# Recognizing a DUF3293 Protein with a Nanobody

This site on the DUF3293 domain-containing protein from a Chromatiaceae bacterium poses a problem of mixed chemistry. Aromatic and aliphatic groups lie among charged side chains, spread across helices, strands and loops. A binder has to cover the nonpolar surface without stranding the charges away from water.

Target sequence: MGQVFYLSPSAFSRVEGLMKTYEGIKQLFESGKLAPELIEAYQATHYRVDDPAGSFVLRIGVYSPDLASCHARYDVEHSVYITAWNPFSRQCSSAENAEAENKLNQTVEAMGLVWIPGFGTNPDGEWPGEASLLVLGLDGDGGQRLAHQFSQNAVVGIGLDAIPKLLVCVE

Starting nanobody: EVQLVESGGGVVQPGGSLRLSCVASRIPVGNSWMAWYRQTPGNQRDWLATIYSRDKTVYADSVKGRFTVSRDNAKNTVYLQMNSLRPEDTALYYCRDWNRSYWGQGTLVTVSS

A model of the two together, with the target as the first chain:
Amino acid sequence: MGQVFYLSPSAFSRVEGLMKTYEGIKQLFESGKLAPELIEAYQATHYRVDDPAGSFVLRIGVYSPDLASCHARYDVEHSVYITAWNPFSRQCSSAENAEAENKLNQTVEAMGLVWIPGFGTNPDGEWPGEASLLVLGLDGDGGQRLAHQFSQNAVVGIGLDAIPKLLVCVE
Amino acid sequence: EVQLVESGGGVVQPGGSLRLSCVASRIPVGNSWMAWYRQTPGNQRDWLATIYSRDKTVYADSVKGRFTVSRDNAKNTVYLQMNSLRPEDTALYYCRDWNRSYWGQGTLVTVSS
Repeated sequence: MGQVFYLSPSAFSRVEGLMKTYEGIKQLFESGKLAPELIEAYQATHYRVDDPAGSFVLRIGVYSPDLASCHARYDVEHSVYITAWNPFSRQCSSAENAEAENKLNQTVEAMGLVWIPGFGTNPDGEWPGEASLLVLGLDGDGGQRLAHQFSQNAVVGIGLDAIPKLLVCVE
Repeated sequence: EVQLVESGGGVVQPGGSLRLSCVASRIPVGNSWMAWYRQTPGNQRDWLATIYSRDKTVYADSVKGRFTVSRDNAKNTVYLQMNSLRPEDTALYYCRDWNRSYWGQGTLVTVSS
């Protein structure tokens, strides 16, 4: 399974020690090796989707019947979950994150795609989380290009099997 | 300052039709996701339909084929055309700006013989 990470606050401090440089992050992803703590963090992260028909949560590697229903309702086969907050996993101010989020929203609108608001959190609720989008009709390649534009190391890609997958976007 | 005002509700016989309107102020409906919901006493609001950018529309199964959402950007208005109405369609109907989470005050539709 192709894996790309999306950090919770507890995992963020552990990753920060390993990934203080762009080169360190790039080497880790290129080797295909992830620390067990990073894998646990990915599996612990809740990717909430706030669809008008009802909210649901995505988990890496877990089949989502709600997402499958969502794809059918919107008549799409692929989607990508992405944030503009905290580029390169650096904590940014609320104002910086709001501006990046607005820019992401505008970019997706210009592509002619529908998006659903979302929010990435950990289950403990101590971290305030990251505003995110589920972009409908965007495949993994498109998601990686969009993430590169917004300096994101990773996105979550979902295809026909409705199983969220982490996609690496370094490079 | 942003307001959404629904109108067009009323009493109608089963099989009848109504058109609801939602007039927005201070936001352009053409650049927003606009959604219709309904609520019966003691229940949560149920989503019915959404109109997105470029007039892409999505409907709940319960109303697909009977209800149509549309908009008129010149009048800054979103419409819900309701056909083949049934007694179970009796509810308070709301429009919502989903992007900004603004709600209207609702318009009552009663379907009874």

Every structure here is predicted, and every binding outcome is inferred from those predictions rather than measured. Numbering is sequential along each chain and follows no antibody scheme.

In the starting model, the binder's framework residue Trp47 rests against the target's Pro52, Ala53 and Arg73, and its Tyr37 hydrogen-bonds to the backbone of Pro52. The binder's Trp33 in CDR1 lies on the target's Trp115 and Pro117, with CDR2 and CDR3 supplying further contacts. Each round swaps binder residues in the reference, the best design so far.

## Round 1

Proline 28 goes to threonine, serine 32 to histidine and arginine 54 to asparagine. The first two, in CDR1, have no steady target contact, while Arg54 in CDR2 leans on the target's Gly112.

Predicted affinity falls, and the starting design remains the reference. Asn54 only grazes the target's Leu113 and Val114, the CDR1 replacements make no lasting contact, and the binder's Val58 loses the target's Arg73. Looser CDR2 packing may contribute, but no single swap can be blamed.

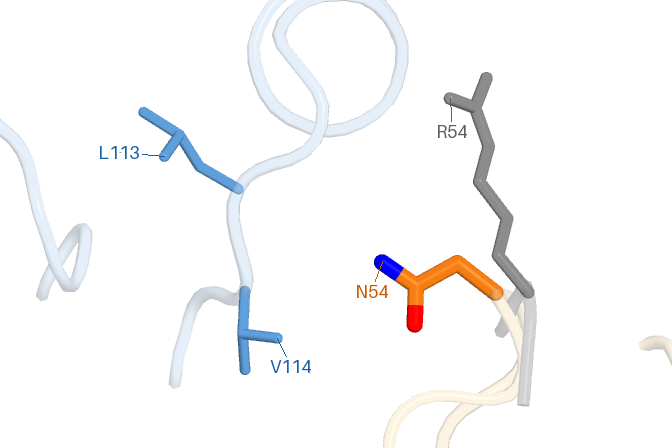
Arginine 54 to asparagine near the target's Leu113 and Val114, with the old binder overlaid on the new pose (old side chain gray, new orange, target blue). In every panel, a dashed line is a polar contact in that particular model; the discussion ignores those that don't recur across predictions.

## Round 2

Serine 32 becomes asparagine, tyrosine 52 becomes leucine and asparagine 99, in CDR3, becomes threonine. Only Tyr52, in CDR2, engages the target, packing against Tyr74 and Val114 and hydrogen-bonding to Tyr74.

Predicted affinity rises, and all three swaps enter the reference. Leu52 keeps both packing partners without the hydrogen bond. The binder's Trp33 gains the target's Pro52 and Val114, while its Arg54 leaves Gly112. A smaller nonpolar side chain may let the surfaces settle together, although the other two swaps, still out of contact, could share the credit.

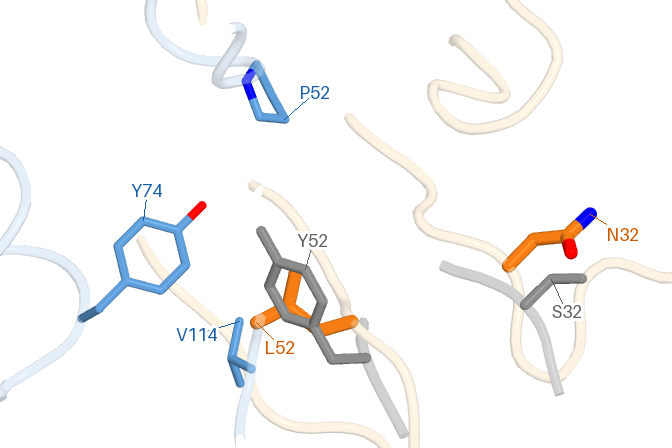
Tyrosine 52 to leucine and serine 32 to asparagine, with the target's Pro52, Tyr74 and Val114.

## Round 3

Two CDR2 residues change, serine 53 to leucine and valine 58 to proline. Ser53 brushes the target's Glu109, and Val58 sits against its helical residues Arg73 and Tyr74.

Predicted affinity falls sharply, and the swaps are discarded. The model cannot place this binder confidently. Proline lacks a backbone amide hydrogen and may distort the strand facing the helix, though added bulk at 53 could also interfere.

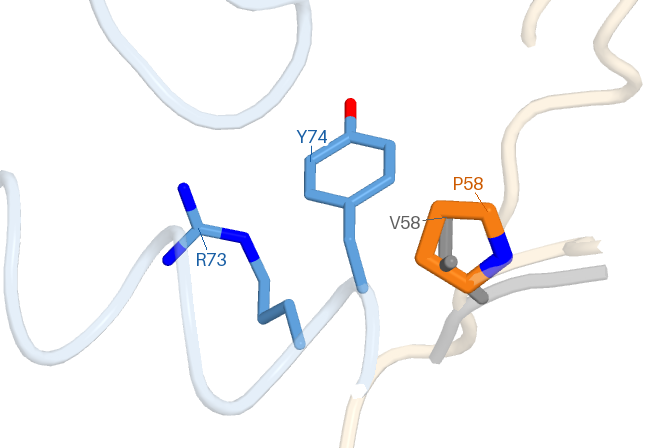
Valine 58 to proline beside the target's Arg73 and Tyr74.

## Round 4

The swaps are tyrosine 59 to glutamate in CDR2 and tryptophan 98 to valine in CDR3. Tyr59 lightly touches the target's Arg73, while Trp98 spreads over Asp50, Asp51 and Pro52.

A large fall in predicted affinity leaves the reference unchanged. Val98 reaches only Pro52, and Glu59 finds no steady partner despite its charge. Losing the broad indole ring is the likelier cause, since valine cannot span the same surface.

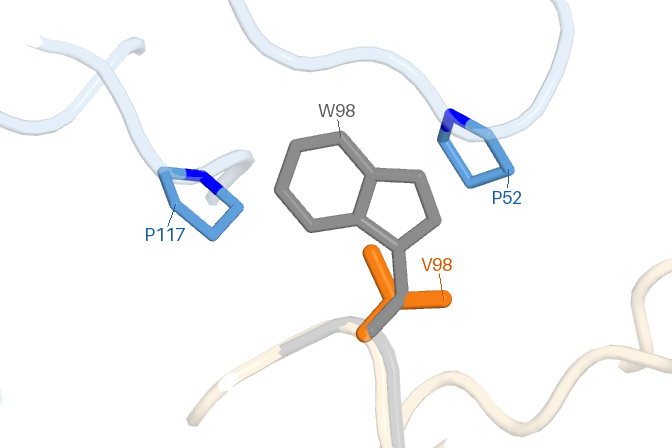
Tryptophan 98 to valine near the target's Pro52 and Pro117, with the old binder overlaid on the new pose.

## Round 5

Arginine 54 changes to tyrosine, valine 58 to threonine and tyrosine 59 to arginine. In the present reference, Arg54 forms a salt bridge with the target's Glu109 and hydrogen-bonds to its backbone. Val58 contacts Arg73 and Tyr74, and Tyr59 skims Arg73.

Predicted affinity falls, so none is kept. Tyr54 and Arg59 hold no steady contact, while Thr58 retains both of valine's partners. The cost could come from the lost contacts, or from putting a hydroxyl where a methyl group packed.

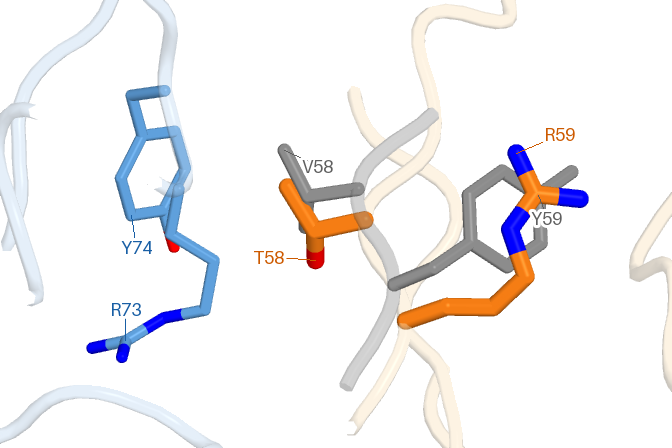
Valine 58 to threonine and tyrosine 59 to arginine, with the target's Arg73 and Tyr74.

## Round 6

Serine 101, a CDR3 residue with no steady target contact, becomes aspartate.

Predicted affinity rises, and Asp101 joins the reference. It also stays clear of the target, so contacts do not explain the gain. An effect on loop shape or overall charge is possible.

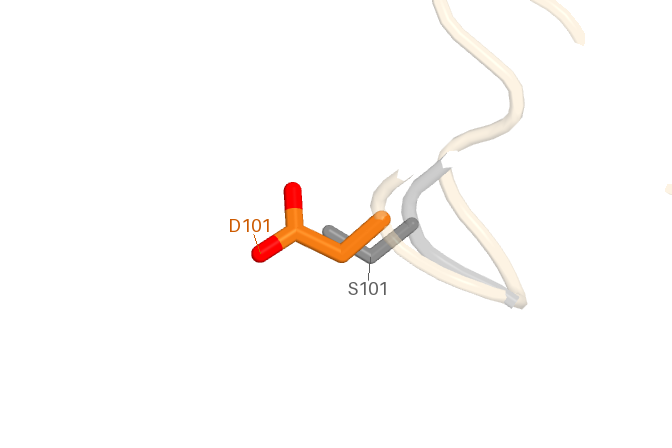
Serine 101 to aspartate, with no target residue close enough to draw.

## Round 7

In CDR1, proline 28 goes to isoleucine. The proline has no regular partner on the target.

Predicted affinity holds about level, and proline stays. Ile28 is equally detached, which suggests that extra nonpolar surface offers little here.

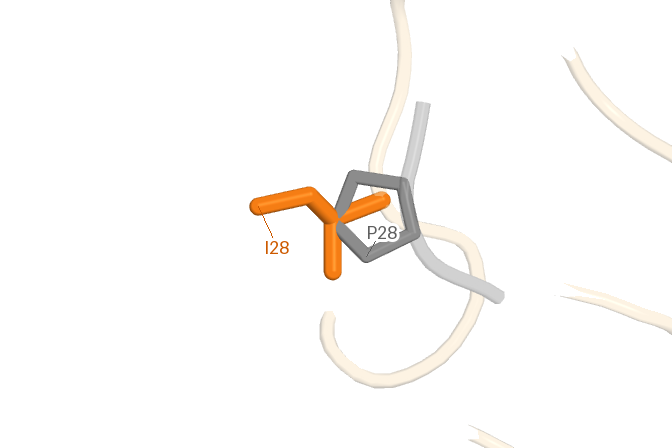
Proline 28 to isoleucine, with no target residue in drawing range.

## Round 8

Asparagine 31 becomes histidine, leucine 52 returns to tyrosine and valine 58 becomes histidine. Asn31, in CDR1, lies off the interface. Leu52 touches the target's Tyr74 and Val114, and Val58 also meets Tyr74.

Predicted affinity falls steeply, and the reference stands. No reliable pose emerges. Because the starting design accommodates Tyr52, suspicion turns to His58, or to two rings crowding the target's Tyr74 together.

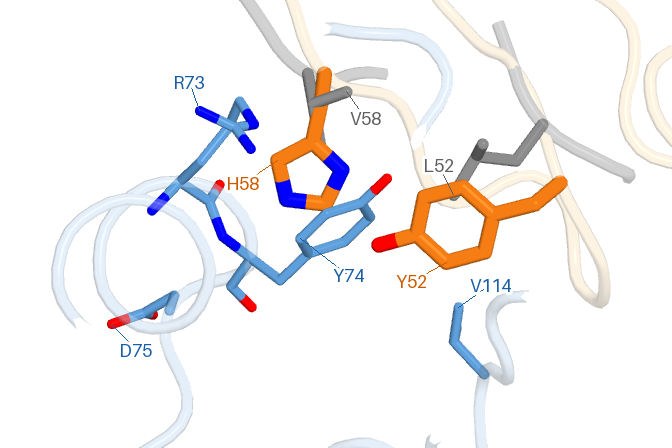
Leucine 52 to tyrosine and valine 58 to histidine, with the target's Arg73, Tyr74, Asp75 and Val114.

## Round 9

Alanine 35 goes to serine and valine 58 to glycine. Ala35, in CDR1, just reaches the target's Pro52, and Val58 rests on Tyr74.

The fall in predicted affinity is large, and both swaps are dropped. The binding geometry is too uncertain to assign contacts. Glycine removes a packing side chain and may loosen the strand, while serine adds polarity near the target's proline. Either could matter.

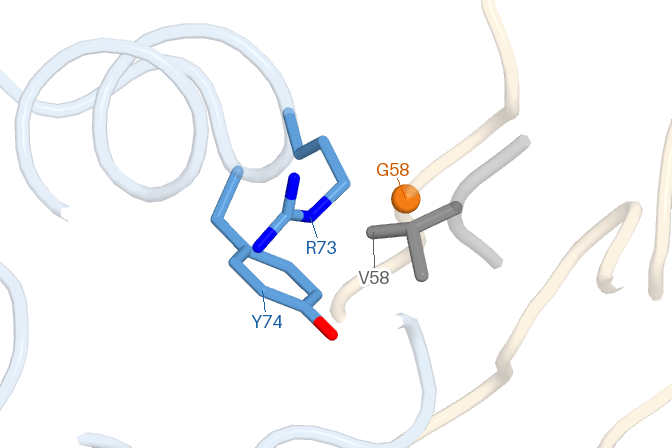
Valine 58 to glycine opposite the target's Arg73 and Tyr74.

## Round 10

Leucine 52, which lies against the target's Tyr74 and Val114, changes to its isomer isoleucine.

Predicted affinity is essentially unchanged, so leucine remains. Ile52 keeps Val114 but loses Tyr74, while the binder's Thr50 picks up the target's Pro52. The position appears to accept either branching pattern.

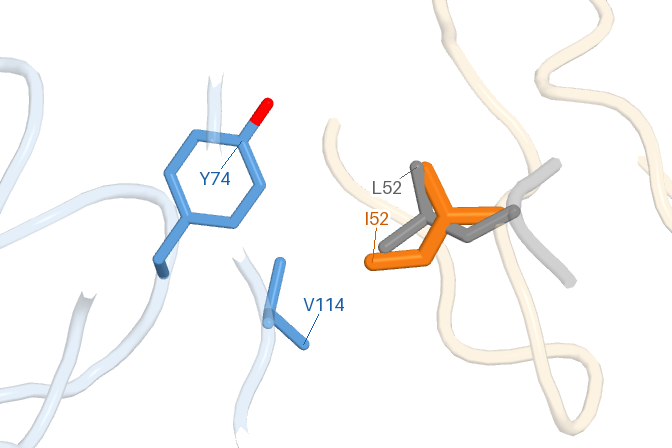
Leucine 52 to isoleucine, with the target's Tyr74 and Val114.

## Round 11

Serine 53 becomes threonine and aspartate 55 becomes glycine. Neither CDR2 residue steadily touches the target in the current reference.

Predicted affinity rises, and the pair is carried forward. The new residues make no steady contact themselves, but the binder's neighboring Lys56 now packs against the target's Tyr74. Glycine may ease the CDR2 turn and reposition that lysine, although the two swaps are not separated.

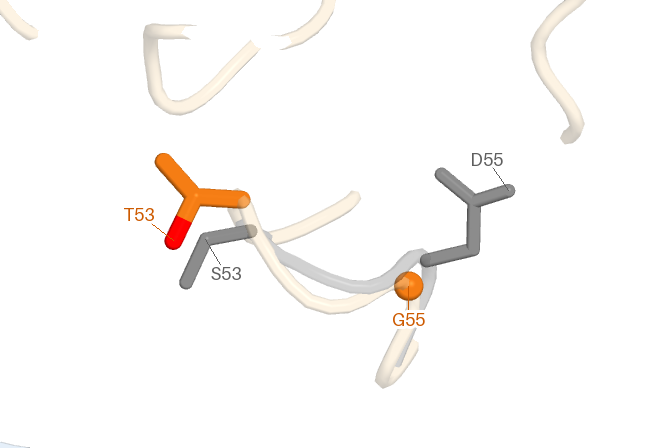
Serine 53 to threonine and aspartate 55 to glycine, with no target residue near enough to show.

## Round 12

The swaps are leucine 52 to alanine, arginine 54 to valine and valine 58 to alanine. On the target, Leu52 touches Val114, Arg54 pairs with Glu109, and Val58 meets Arg73 and Tyr74.

Here predicted affinity falls, and the reference is retained. Both alanines keep their partners, but Val54 merely skims Glu109 and Gly112 through Val114. The binder's Trp33 gains the target's Ile116, and its Lys56 gains Val114. Smaller side chains probably fill the interface less well, even with these added contacts.

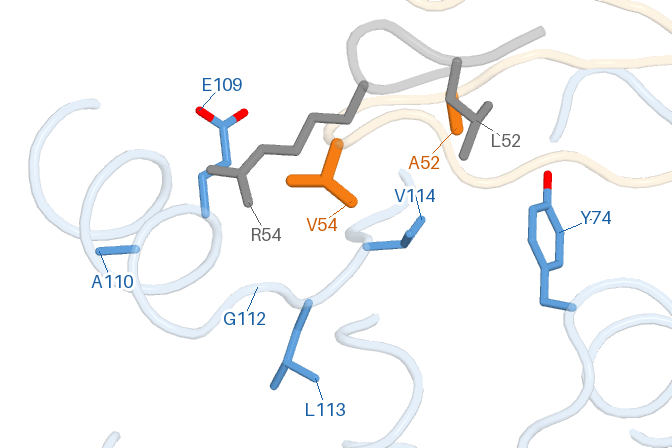
Arginine 54 to valine and leucine 52 to alanine, with target residues including Tyr74, Glu109 and Val114.

## Round 13

Proline 28 changes to threonine, arginine 54 to asparagine and threonine 99 to aspartate. Only Arg54 holds the target, through its salt bridge and backbone hydrogen bond with Glu109.

Predicted affinity barely moves, and the swaps are not adopted. Asn54 gives up both interactions and just brushes the target's Val114, while Thr28 and Asp99 remain unengaged. The salt bridge may be worth little, perhaps because water competes for both charges.

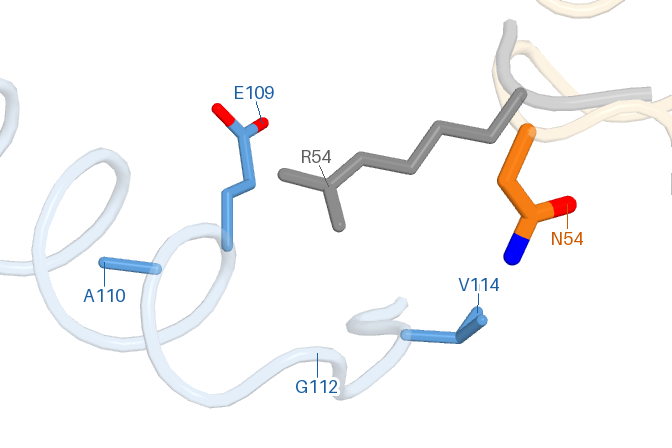
Arginine 54 to asparagine near the target's Glu109, Ala110, Gly112 and Val114.

## Round 14

Glycine 30 goes to serine and arginine 54 to asparagine. Gly30, in CDR1, has no steady contact, and Arg54 pairs with the target's Glu109.

Predicted affinity stays about the same, as does the reference. Ser30 finds no partner, and Asn54 only grazes the target's Val114. Asparagine is thus tolerated with different companions, suggesting that the fall in round 1 owes something to His32 or to the earlier background.

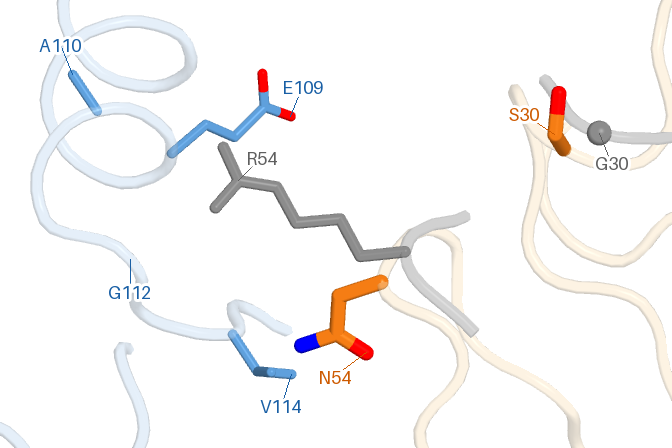
Arginine 54 to asparagine and glycine 30 to serine, with the target's Glu109, Ala110, Gly112 and Val114.

## Round 15

Glycine 30, which lies off the interface, becomes serine on its own.

Predicted affinity shows no real change, and glycine is kept. Ser30 makes no steady contact. Its neutrality makes it unlikely that serine masks a cost of Asn54 in round 14.

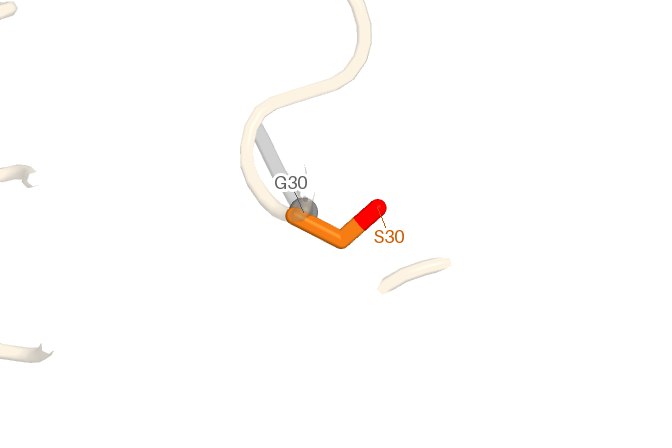
Glycine 30 to serine, with no target residue close enough to draw.

## What the target asks of a binder

The best design is the reference from round 11, carrying Asn32, Leu52, Thr53, Gly55, Thr99 and Asp101. Its interface is confidently modelled, and its predicted affinity is far above that of the start.

Final nanobody: EVQLVESGGGVVQPGGSLRLSCVASRIPVGNNWMAWYRQTPGNQRDWLATILTRGKTVYADSVKGRFTVSRDNAKNTVYLQMNSLRPEDTALYYCRDWTRDYWGQGTLVTVSS

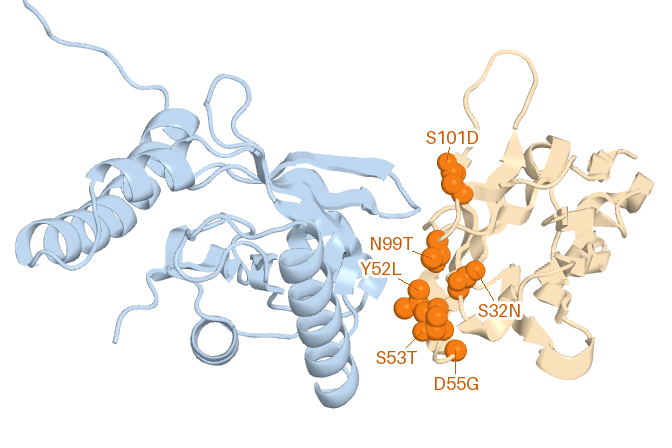
The whole final complex, with the target pale blue, the binder pale orange and side chains that differ from the start as orange spheres.

The predictions favor broad aromatic cover around the target's Pro52. The binder's Trp33, Trp47 and Trp98 all pack there, and its Tyr37 hydrogen-bonds to the backbone. Of these, only Trp98 is ever swapped, and the design that shrinks it fares much worse.

In CDR2, they favor medium-sized aliphatic residues: leucine or isoleucine at 52 against the target's Val114, and valine at 58 against its Arg73 and Tyr74. Thr53 and Gly55 together appear to help the binder's Lys56 reach Tyr74. Arg54 pairs with the target's Glu109, but asparagine serves about as well. Asp101 improves predicted affinity without a steady contact, while the single swaps at 28 and 30 change little.

The models argue against trimming several CDR2 side chains at once, and against disturbing Val58. Every design that replaces it loses predicted affinity, most severely with proline, histidine or glycine, although other swaps always accompany the change.